# A nanobody against a cytoplasmic protein from Pseudomonadota

The target is a cytoplasmic protein from Pseudomonadota, or possibly one domain of it.

Target sequence: MMNNDVLRSVRYMLNLNNEKMISILALADTKVTLEEMASFVTKEGEEGFKVCPDVVMGYFLNGLIFFKRGKDEKYPAPKVERRITNNIILKKLRVAFELKSVDIIEILKSQDFAITESELSAIFRADGHKHYRECGDQLLRYFLKGLAARVRKG

Starting nanobody: EVQLVESGGGLVQPGGSLRLSCAASGRTFIIVRSGWYRQAPGKGRELVAGIIGFGVNTGYADSVKGRFTISRDNAKNTLYLQMNSLRPEDTAVYYCAFRVVIITGNIVDIPTYWGQGTLVTVSS

In silico complex, binder last:
């Protein structure tokens, strides 16, 4: 899934402006300009669009974890992966929103997307594990839509 | 720019209480981290308590857990430290710090501002 679409989904579900999106990056000690942030939340094909790099997406997701959960100075900072896959996005959103496997299944079911606990477990395995499964774009898209409905209702 | 004004330090007996305040003023900013640090004579500066983000999460040094409470009034940009059950080893200069986002036109900065310090002395 394109990083820009993930950023736009998080911006929507948390009702953030671009300055607050920048402040989330700042929690991970990362900055972008206001123009850069605006370009990253622009829809593909619209004027001002720029592809959000994986490094920015990774720091944003880590900043989101700090924003939602806080940073305990006793524990190591979360890893920043070189490549941001749908699996990594789902894992970091799970951590940020403190979701259990049952929560993720219920969120997806609310969007008419059925998944078993076994399939979800395979998605959360380390890349390179023999039972590792790729998180599809449709799964992540329905997850973000269902999560947004849950967050905005509460 | 941004100025931090600390108050509430002083001399107190062991077992006593103090409330420190740190008011931020000046230009518009967004607080991403704020906290209280202390420096005892002959020692390095250490984190005492902190708040991350918009006031969601607090953290404490082990030596002050259960005795100190950090809070922040986001409307006033004022950080507080309630210090109860004070001990002689809490004697230090206490500093507030704000790490903030400042946006000037297109340019984004993430500076840290420090207060000048307020002395807390715990002595019988």
């Amino acid at each position: 899934m394109m990083n820009n679409d993930v950023l736009r989904s998080v911006r929507y579900m948390l009702n953030l402006n671009n300055e607050k999106m920048i402040s989330i990056l700042a929690l991970a000690d990362t900055k972008v300009t206001l123009e850069e942030m605006a370009s990253f939340v622009t829809k593909e094909g619209e004027e001002g669009f720029k592809v959000c790099p994986d490094v920015v997406m990774g720091y944003f997701l880590n900043g989101l974890i700090f924003f939602k959960r806080g940073k305990d100075e006793k524990y190591p900072a979360p890893k920043v992966e070189r490549r941001i896959t749908n699996n990594i996005i789902l894992k970091k959103l799970r951590v940020a929103f403190e979701l259990k496997s049952v929560d993720i299944i219920e969120i997806l079911k609310s969007q008419d997307f059925a998944i078993t606990e076994s399939e979800l477990s395979a998605i959360f395995r380390a890349d390179g594990h023999k039972h590792y499964r790729e998180c599809g774009d449709q799964l992540l898209r329905y997850f973000l839509k269902g999560l947004a409905a849950r967050v905005r209702k509460g | 720019e941004v100025q931090l004004v600390e108050s509430g330090g002083g001399l107190v007996q062991p077992g006593g209480s103090l409330r420190l305040s740190c008011a931020a003023s000046g230009r518009t900013f967004i607080i991403v981290r704020s906290g209280w640090y202390r420096q005892a004579p002959g020692k390095g500066r250490e984190l005492v308590a902190g708040i991350i983000g918009f006031g969601v999460n607090t953290g404490y040094a082990d030596s002050v857990k259960g005795r100190f409470t950090i809070s922040r009034d986001n409307a006033k940009n004022t950080l507080y430290l309630q210090m109860n059950s004070l001990r002689p080893e809490d004697t230090a200069v206490y500093y507030c710090a704000f790490r903030v986002v400042i946006i000037t036109g297109n340019i984004v900065d993430i500076p840290t501002y420090w207060g000048q310090g307020t002395l807390v002395t715990v002595s019988s």

Residues are numbered sequentially along each chain, without an antibody numbering scheme. All structures and outcomes here come from computation, and none has been measured.

The nanobody starts with CDR1 and CDR3 against a target helix running through E19, S23 and L27. CDR3 also follows the target's K31–E35 stretch, while CDR2 reaches target K20, F67, G70 and K71. Binder R99, D109 and D62 form salt bridges with target D29, K31 and K74, respectively. Each design is built from the current lead and compared with it.

## Around target E19 and L27

Q: What happens with I52V in CDR2 and P111Y in CDR3?

A: I52V+P111Y is predicted to be advantageous and becomes the current lead. Binder I52 lies against target G70 and K71, while the shorter valine keeps G70 and meets L27, a natural nonpolar partner. Neither proline nor tyrosine at binder 111 holds a steady contact. Since the swaps arrive together, neither can take the credit alone.

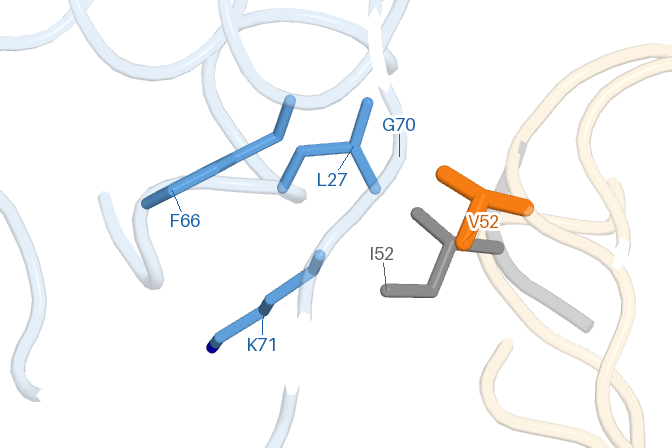
I52V near target L27, F66, G70 and K71, with the old side chain gray, the new one orange and target residues blue. Here and below, any dashes link polar atoms that lie close in one sampled model; the discussion ignores those that don't recur across predictions.

Q: How does I103Y in CDR3 fare?

A: It is expected to hurt badly. Binder I103 rests against target E19, and with tyrosine there the nanobody cannot be placed reliably. A long, rigid ring may not fit where the compact isoleucine does.

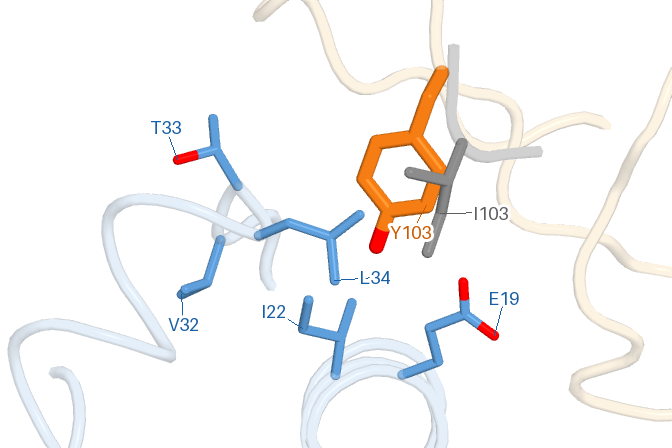
I103Y with target E19, I22, V32, T33 and L34.

Q: What about I30S in CDR1 with R99K in CDR3?

A: I30S+R99K is computed to be highly unfavorable. The nanobody adopts a different pose, in which binder 30 leaves target E19 and hydrogen-bonds to E73. Lysine at binder 99 keeps the positive charge but loses the salt bridge to target D29, only grazing R69 and G70. The new hydrogen bond evidently does not compensate.

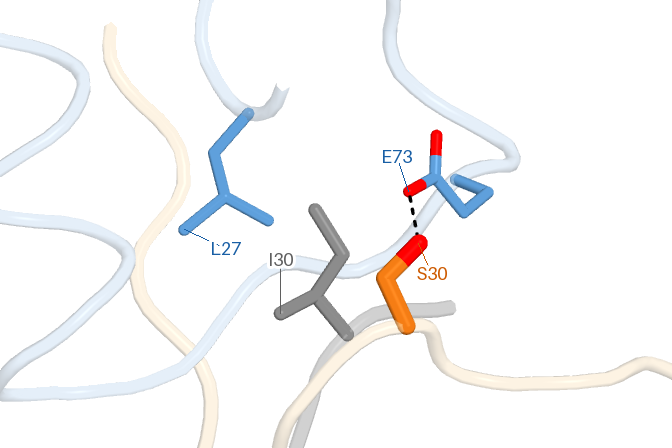
I30S with target L27 and E73, the old binder laid onto the new pose.

Q: What does I30N do in CDR1?

A: The swap is predicted to be severely damaging, and no dependable binding geometry emerges. Asparagine is close to isoleucine in size but polar. This suggests that binder 30 needs a nonpolar surface, perhaps to lie along the carbon portion of target E19.

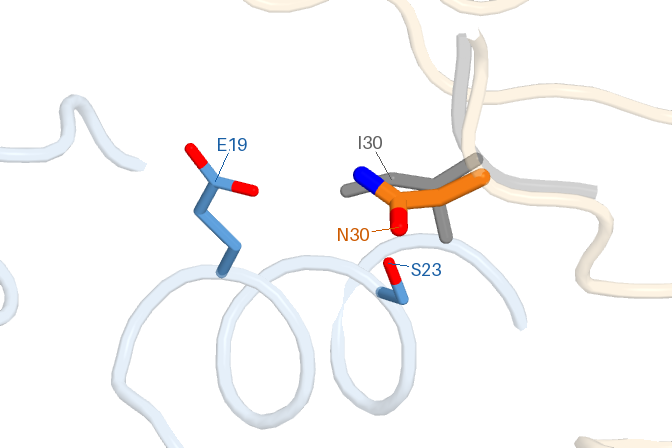
I30N beside target E19 and S23.

## Along target K31–E35

Q: What follows from F54Q in CDR2 with N106Y in CDR3?

A: F54Q+N106Y is computed to be very unfavorable and leaves the nanobody's position uncertain. In the current lead, binder F54 sits against target K20 and F67. Binder N106 touches target T33 and hydrogen-bonds to the backbone of L34 and E35. Losing the ring at 54 or the small amide at 106 could each be responsible.

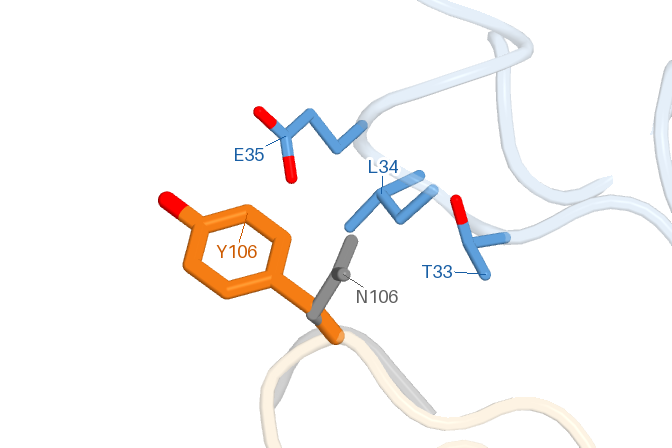
N106Y with target T33, L34 and E35.

Q: How does V108Y in CDR3 turn out?

A: It is expected to hurt greatly. Binder V108 nestles against target I22 and T33 while its backbone hydrogen-bonds to K31. The tyrosine design finds no convincing placement, possibly because extra bulk pushes the loop away from the target.

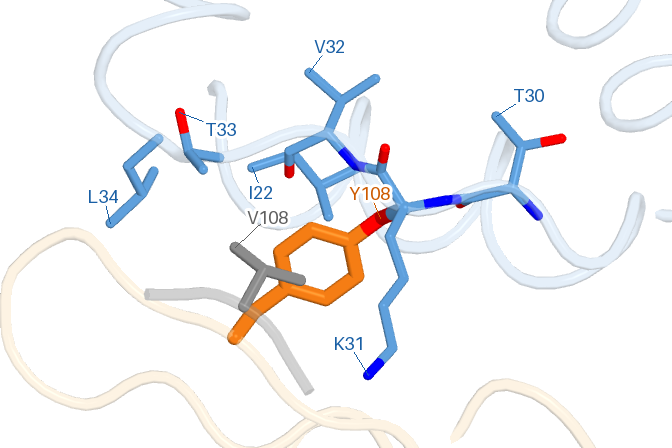
V108Y among target I22, T30, K31, V32, T33 and L34.

Q: And G105E, also in CDR3?

A: This swap is predicted to be damaging. Glycine and glutamate both merely brush target L34, but neighboring binder N106 loses its backbone-to-backbone hydrogen bond with L34. Glycine's flexibility may let the loop take the shape that bond requires.

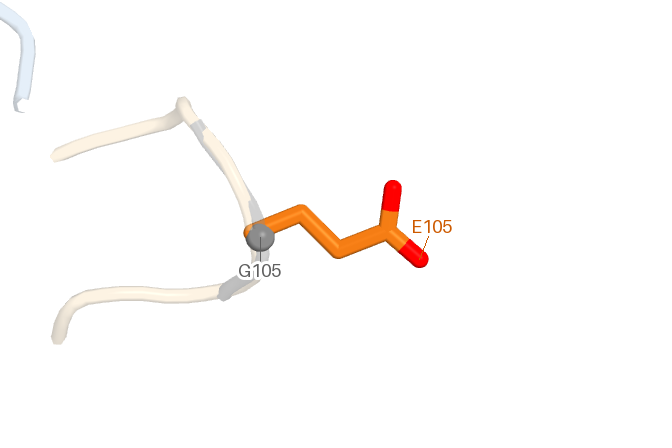
G105E, with no target residue close enough to be drawn.

Q: What comes of I110T in CDR3?

A: I110T is computed to be strongly unfavorable, with no trustworthy pose. Binder I110 covers the small, nonpolar target A26. Threonine keeps the branched shape but is shorter and carries a hydroxyl, so it probably covers that patch poorly.

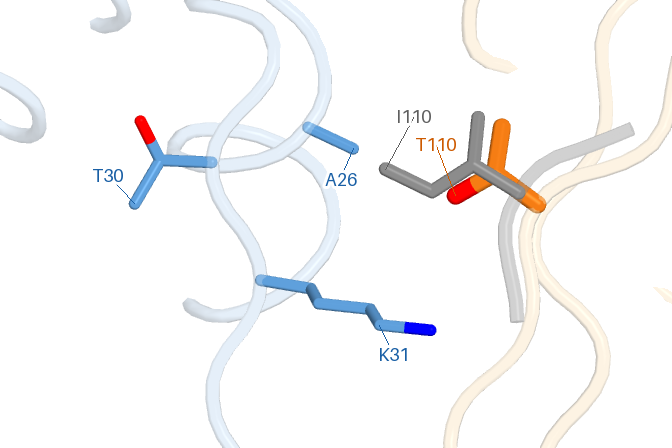
I110T with target A26, T30 and K31.

Q: What is the effect of V101F+V108I in CDR3?

A: The pair is expected to hurt severely, and the complex no longer settles into a clear arrangement. Binder V101 normally lies against target S23, and V108 against I22 and T33. Both swaps stay hydrophobic while adding volume, so crowding is plausible, though it cannot be assigned to either one.

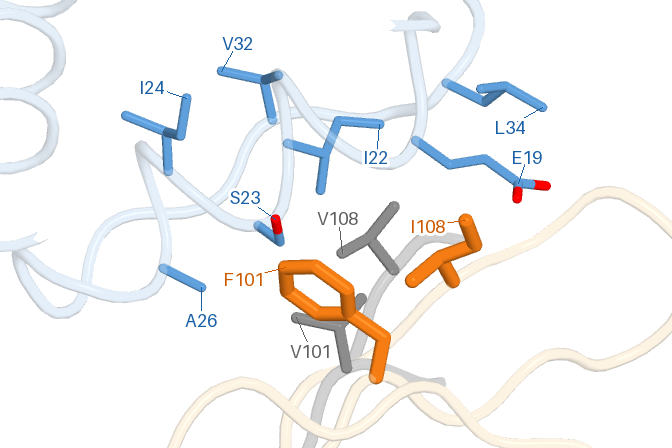
V101F and V108I laid onto the earlier design's pose, with target E19, I22, S23, I24, A26, V32 and L34.

Q: How does CDR3 respond to N106Y+V108L?

A: A large loss in binding is predicted, again without a reliable placement. Tyrosine replaces the amide that reaches the backbone of target L34 and E35, and leucine changes the size and branching beside target I22. Either could disturb the loop's close fit to this stretch.

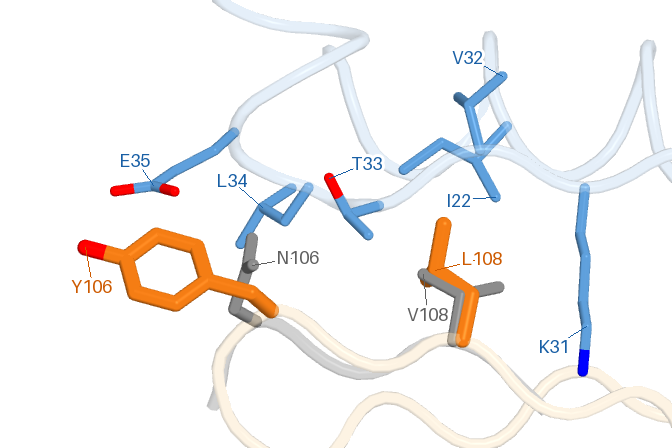
N106Y and V108L laid onto the earlier design's pose, with target I22, K31, V32, T33, L34 and E35.

## CDR1 on the target helix

Q: What does V32Y in CDR1 bring?

A: It is predicted to be highly damaging. Binder V32 fits against target S23 and L27, one helical turn apart, and with tyrosine no credible pose is found. There is probably too little room for the ring.

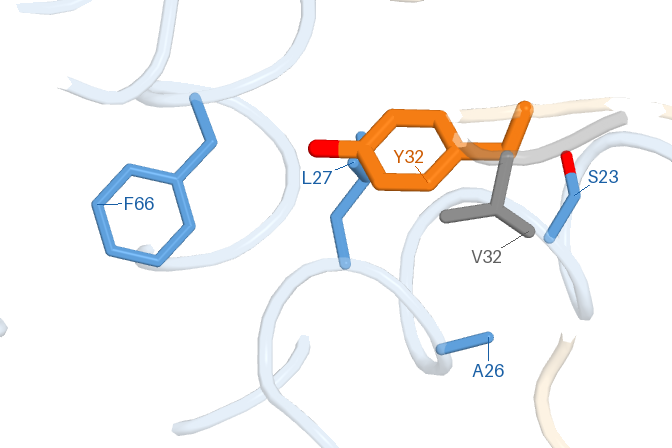
V32Y laid onto the earlier design's pose, with target S23, A26, L27 and F66.

Q: What about I30F+V32I in the same loop?

A: This design is computed to be unfavorable. Phenylalanine at binder 30 keeps the contact with target E19, and isoleucine at binder 32 adds target A26 to S23 and L27. The contacts do not explain the decline, though they show that touching more of the target is no guarantee of a gain.

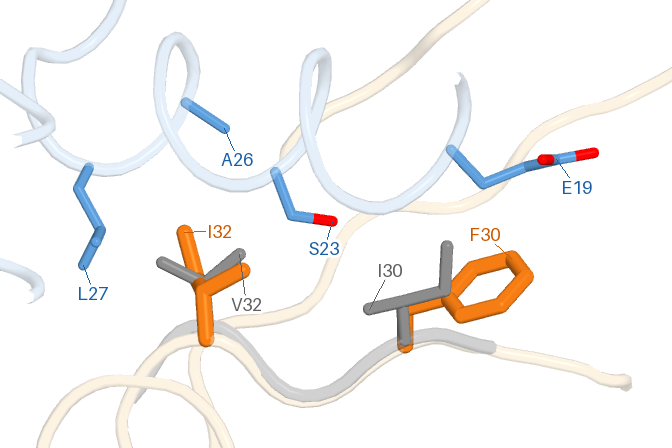
I30F and V32I with target E19, S23, A26 and L27.

## Near target F67 and K31–E35

Q: How does F54M in CDR2 fare?

A: F54M is expected to hurt a great deal. The pose shifts, and methionine gives up target K20 and F67 for glancing contact with R69 and G70. A flexible hydrophobic chain seems a poor substitute for the flat aromatic ring.

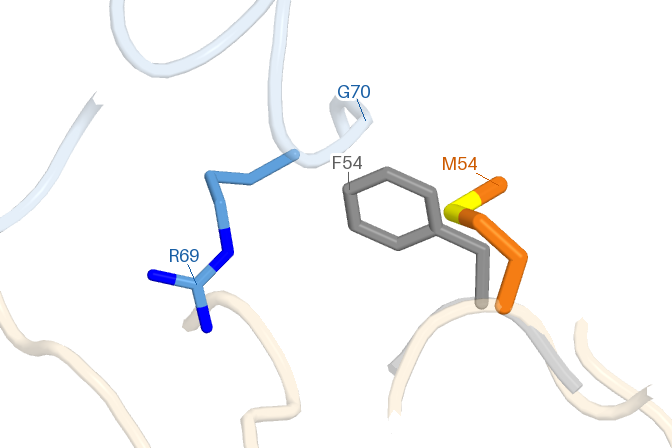
F54M with target R69 and G70, the old binder laid onto the new pose.

Q: What happens with D109G in CDR3?

A: D109G is predicted to be advantageous and is carried forward as the current lead. The salt bridge to target K31 disappears, leaving glycine in only faint contact. Elsewhere, binder R33 gains a salt bridge with target E73, and binder F54 adds contacts with target L16 and I24. A more flexible CDR3 may let the whole nanobody seat more closely.

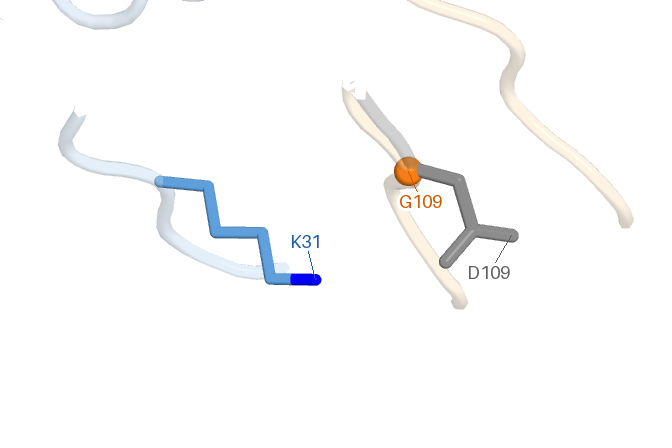
D109G beside target K31.

Q: What results from F54M in CDR2 with N106S in CDR3?

A: F54M+N106S is computed to be very unfavorable, and the binding geometry becomes uncertain. The ring at binder 54, now among target L16, K20, I24 and F67, is removed. Serine at binder 106 may be too short to reach the backbone of target L34 and E35. Since F54M alone is costly in the previous lead, serine's share is unclear.

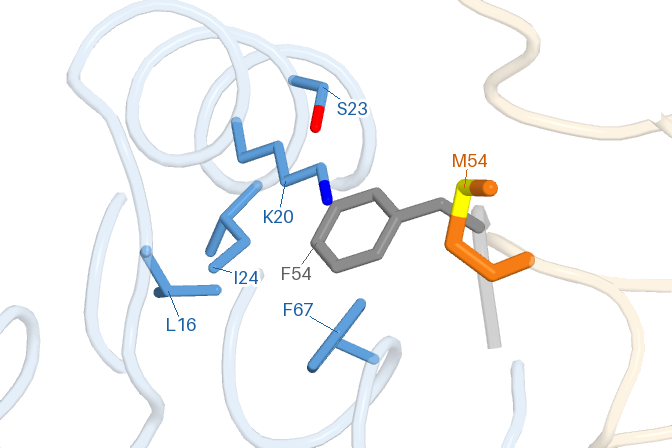
F54M with target L16, K20, S23, I24 and F67.

Q: And F54L in CDR2?

A: It is predicted to be severely damaging. Leucine keeps target K20 but loses L16, I24 and F67. Binder N57 picks up target R69, while binder V101 and I103 lose their current contacts with target I22 and L34. Together with methionine, this suggests that hydrophobicity is not enough without phenylalanine's breadth.

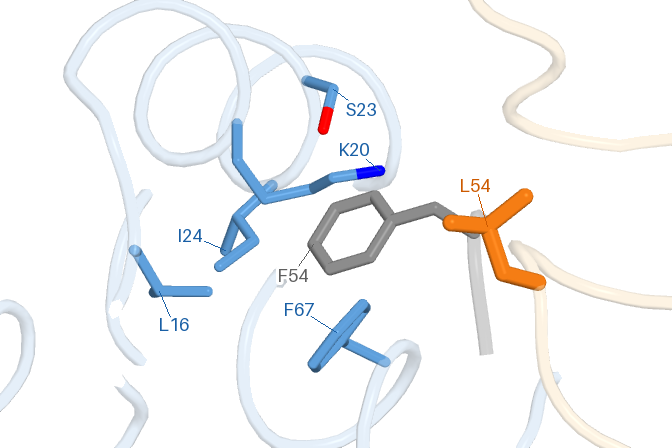
F54L with target L16, K20, S23, I24 and F67.

Q: What does N106L do in CDR3?

A: N106L is expected to hurt substantially. Leucine resembles asparagine in shape, but its side chain cannot hydrogen-bond. The bonds to target L34 and E35 vanish, only slight contact with T33 and E35 remains, and binder V108 loses target I22. The amide appears to hold this part of the loop in place.

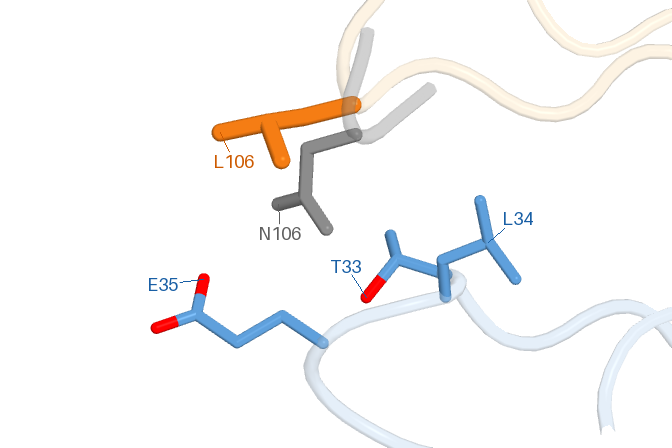
N106L with target T33, L34 and E35.

## The whole complex

The best design overall carries I52V+P111Y+D109G. It is predicted to bind far better than the starting nanobody, with moderate confidence in the modelled interface.

Final sequence: EVQLVESGGGLVQPGGSLRLSCAASGRTFIIVRSGWYRQAPGKGRELVAGIVGFGVNTGYADSVKGRFTISRDNAKNTLYLQMNSLRPEDTAVYYCAFRVVIITGNIVGIYTYWGQGTLVTVSS

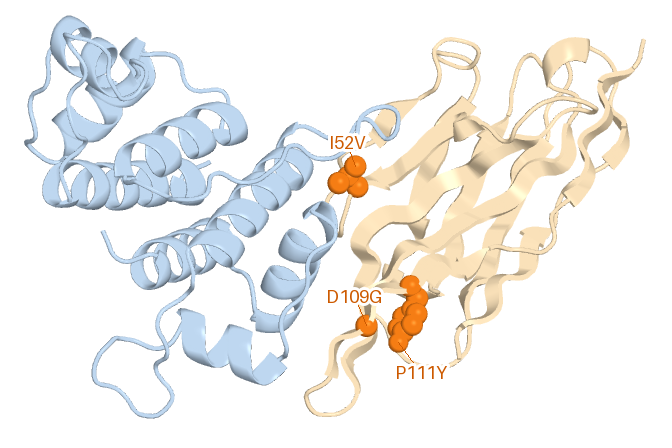
The final complex, with the target pale blue, the binder pale orange and side chains that differ from the start as orange spheres.

## What this target wants

The predictions favor compact nonpolar side chains along the target's E19–L27 helix: isoleucine at binder 30, 103 and 110, and valine at 32 and 108. Valine at 52 and 101 fits this pattern, although those positions are only changed in pairs. Binder 54 favors phenylalanine, spanning target L16, K20, I24 and F67.

Along the target's K31–E35 stretch, they favor hydrogen bonds to the backbone, with asparagine at binder 106 and glycine beside it at 105. Binder R33 and R99 pair with target E73 and D29 in the final model, yet glycine at 109 is preferred to a salt bridge with target K31.

The swaps to avoid, by these predictions, are tyrosine at binder 32, 103 or 108, polar residues at 30 or 110, glutamate at 105, and those that remove the ring at 54 or the amide at 106.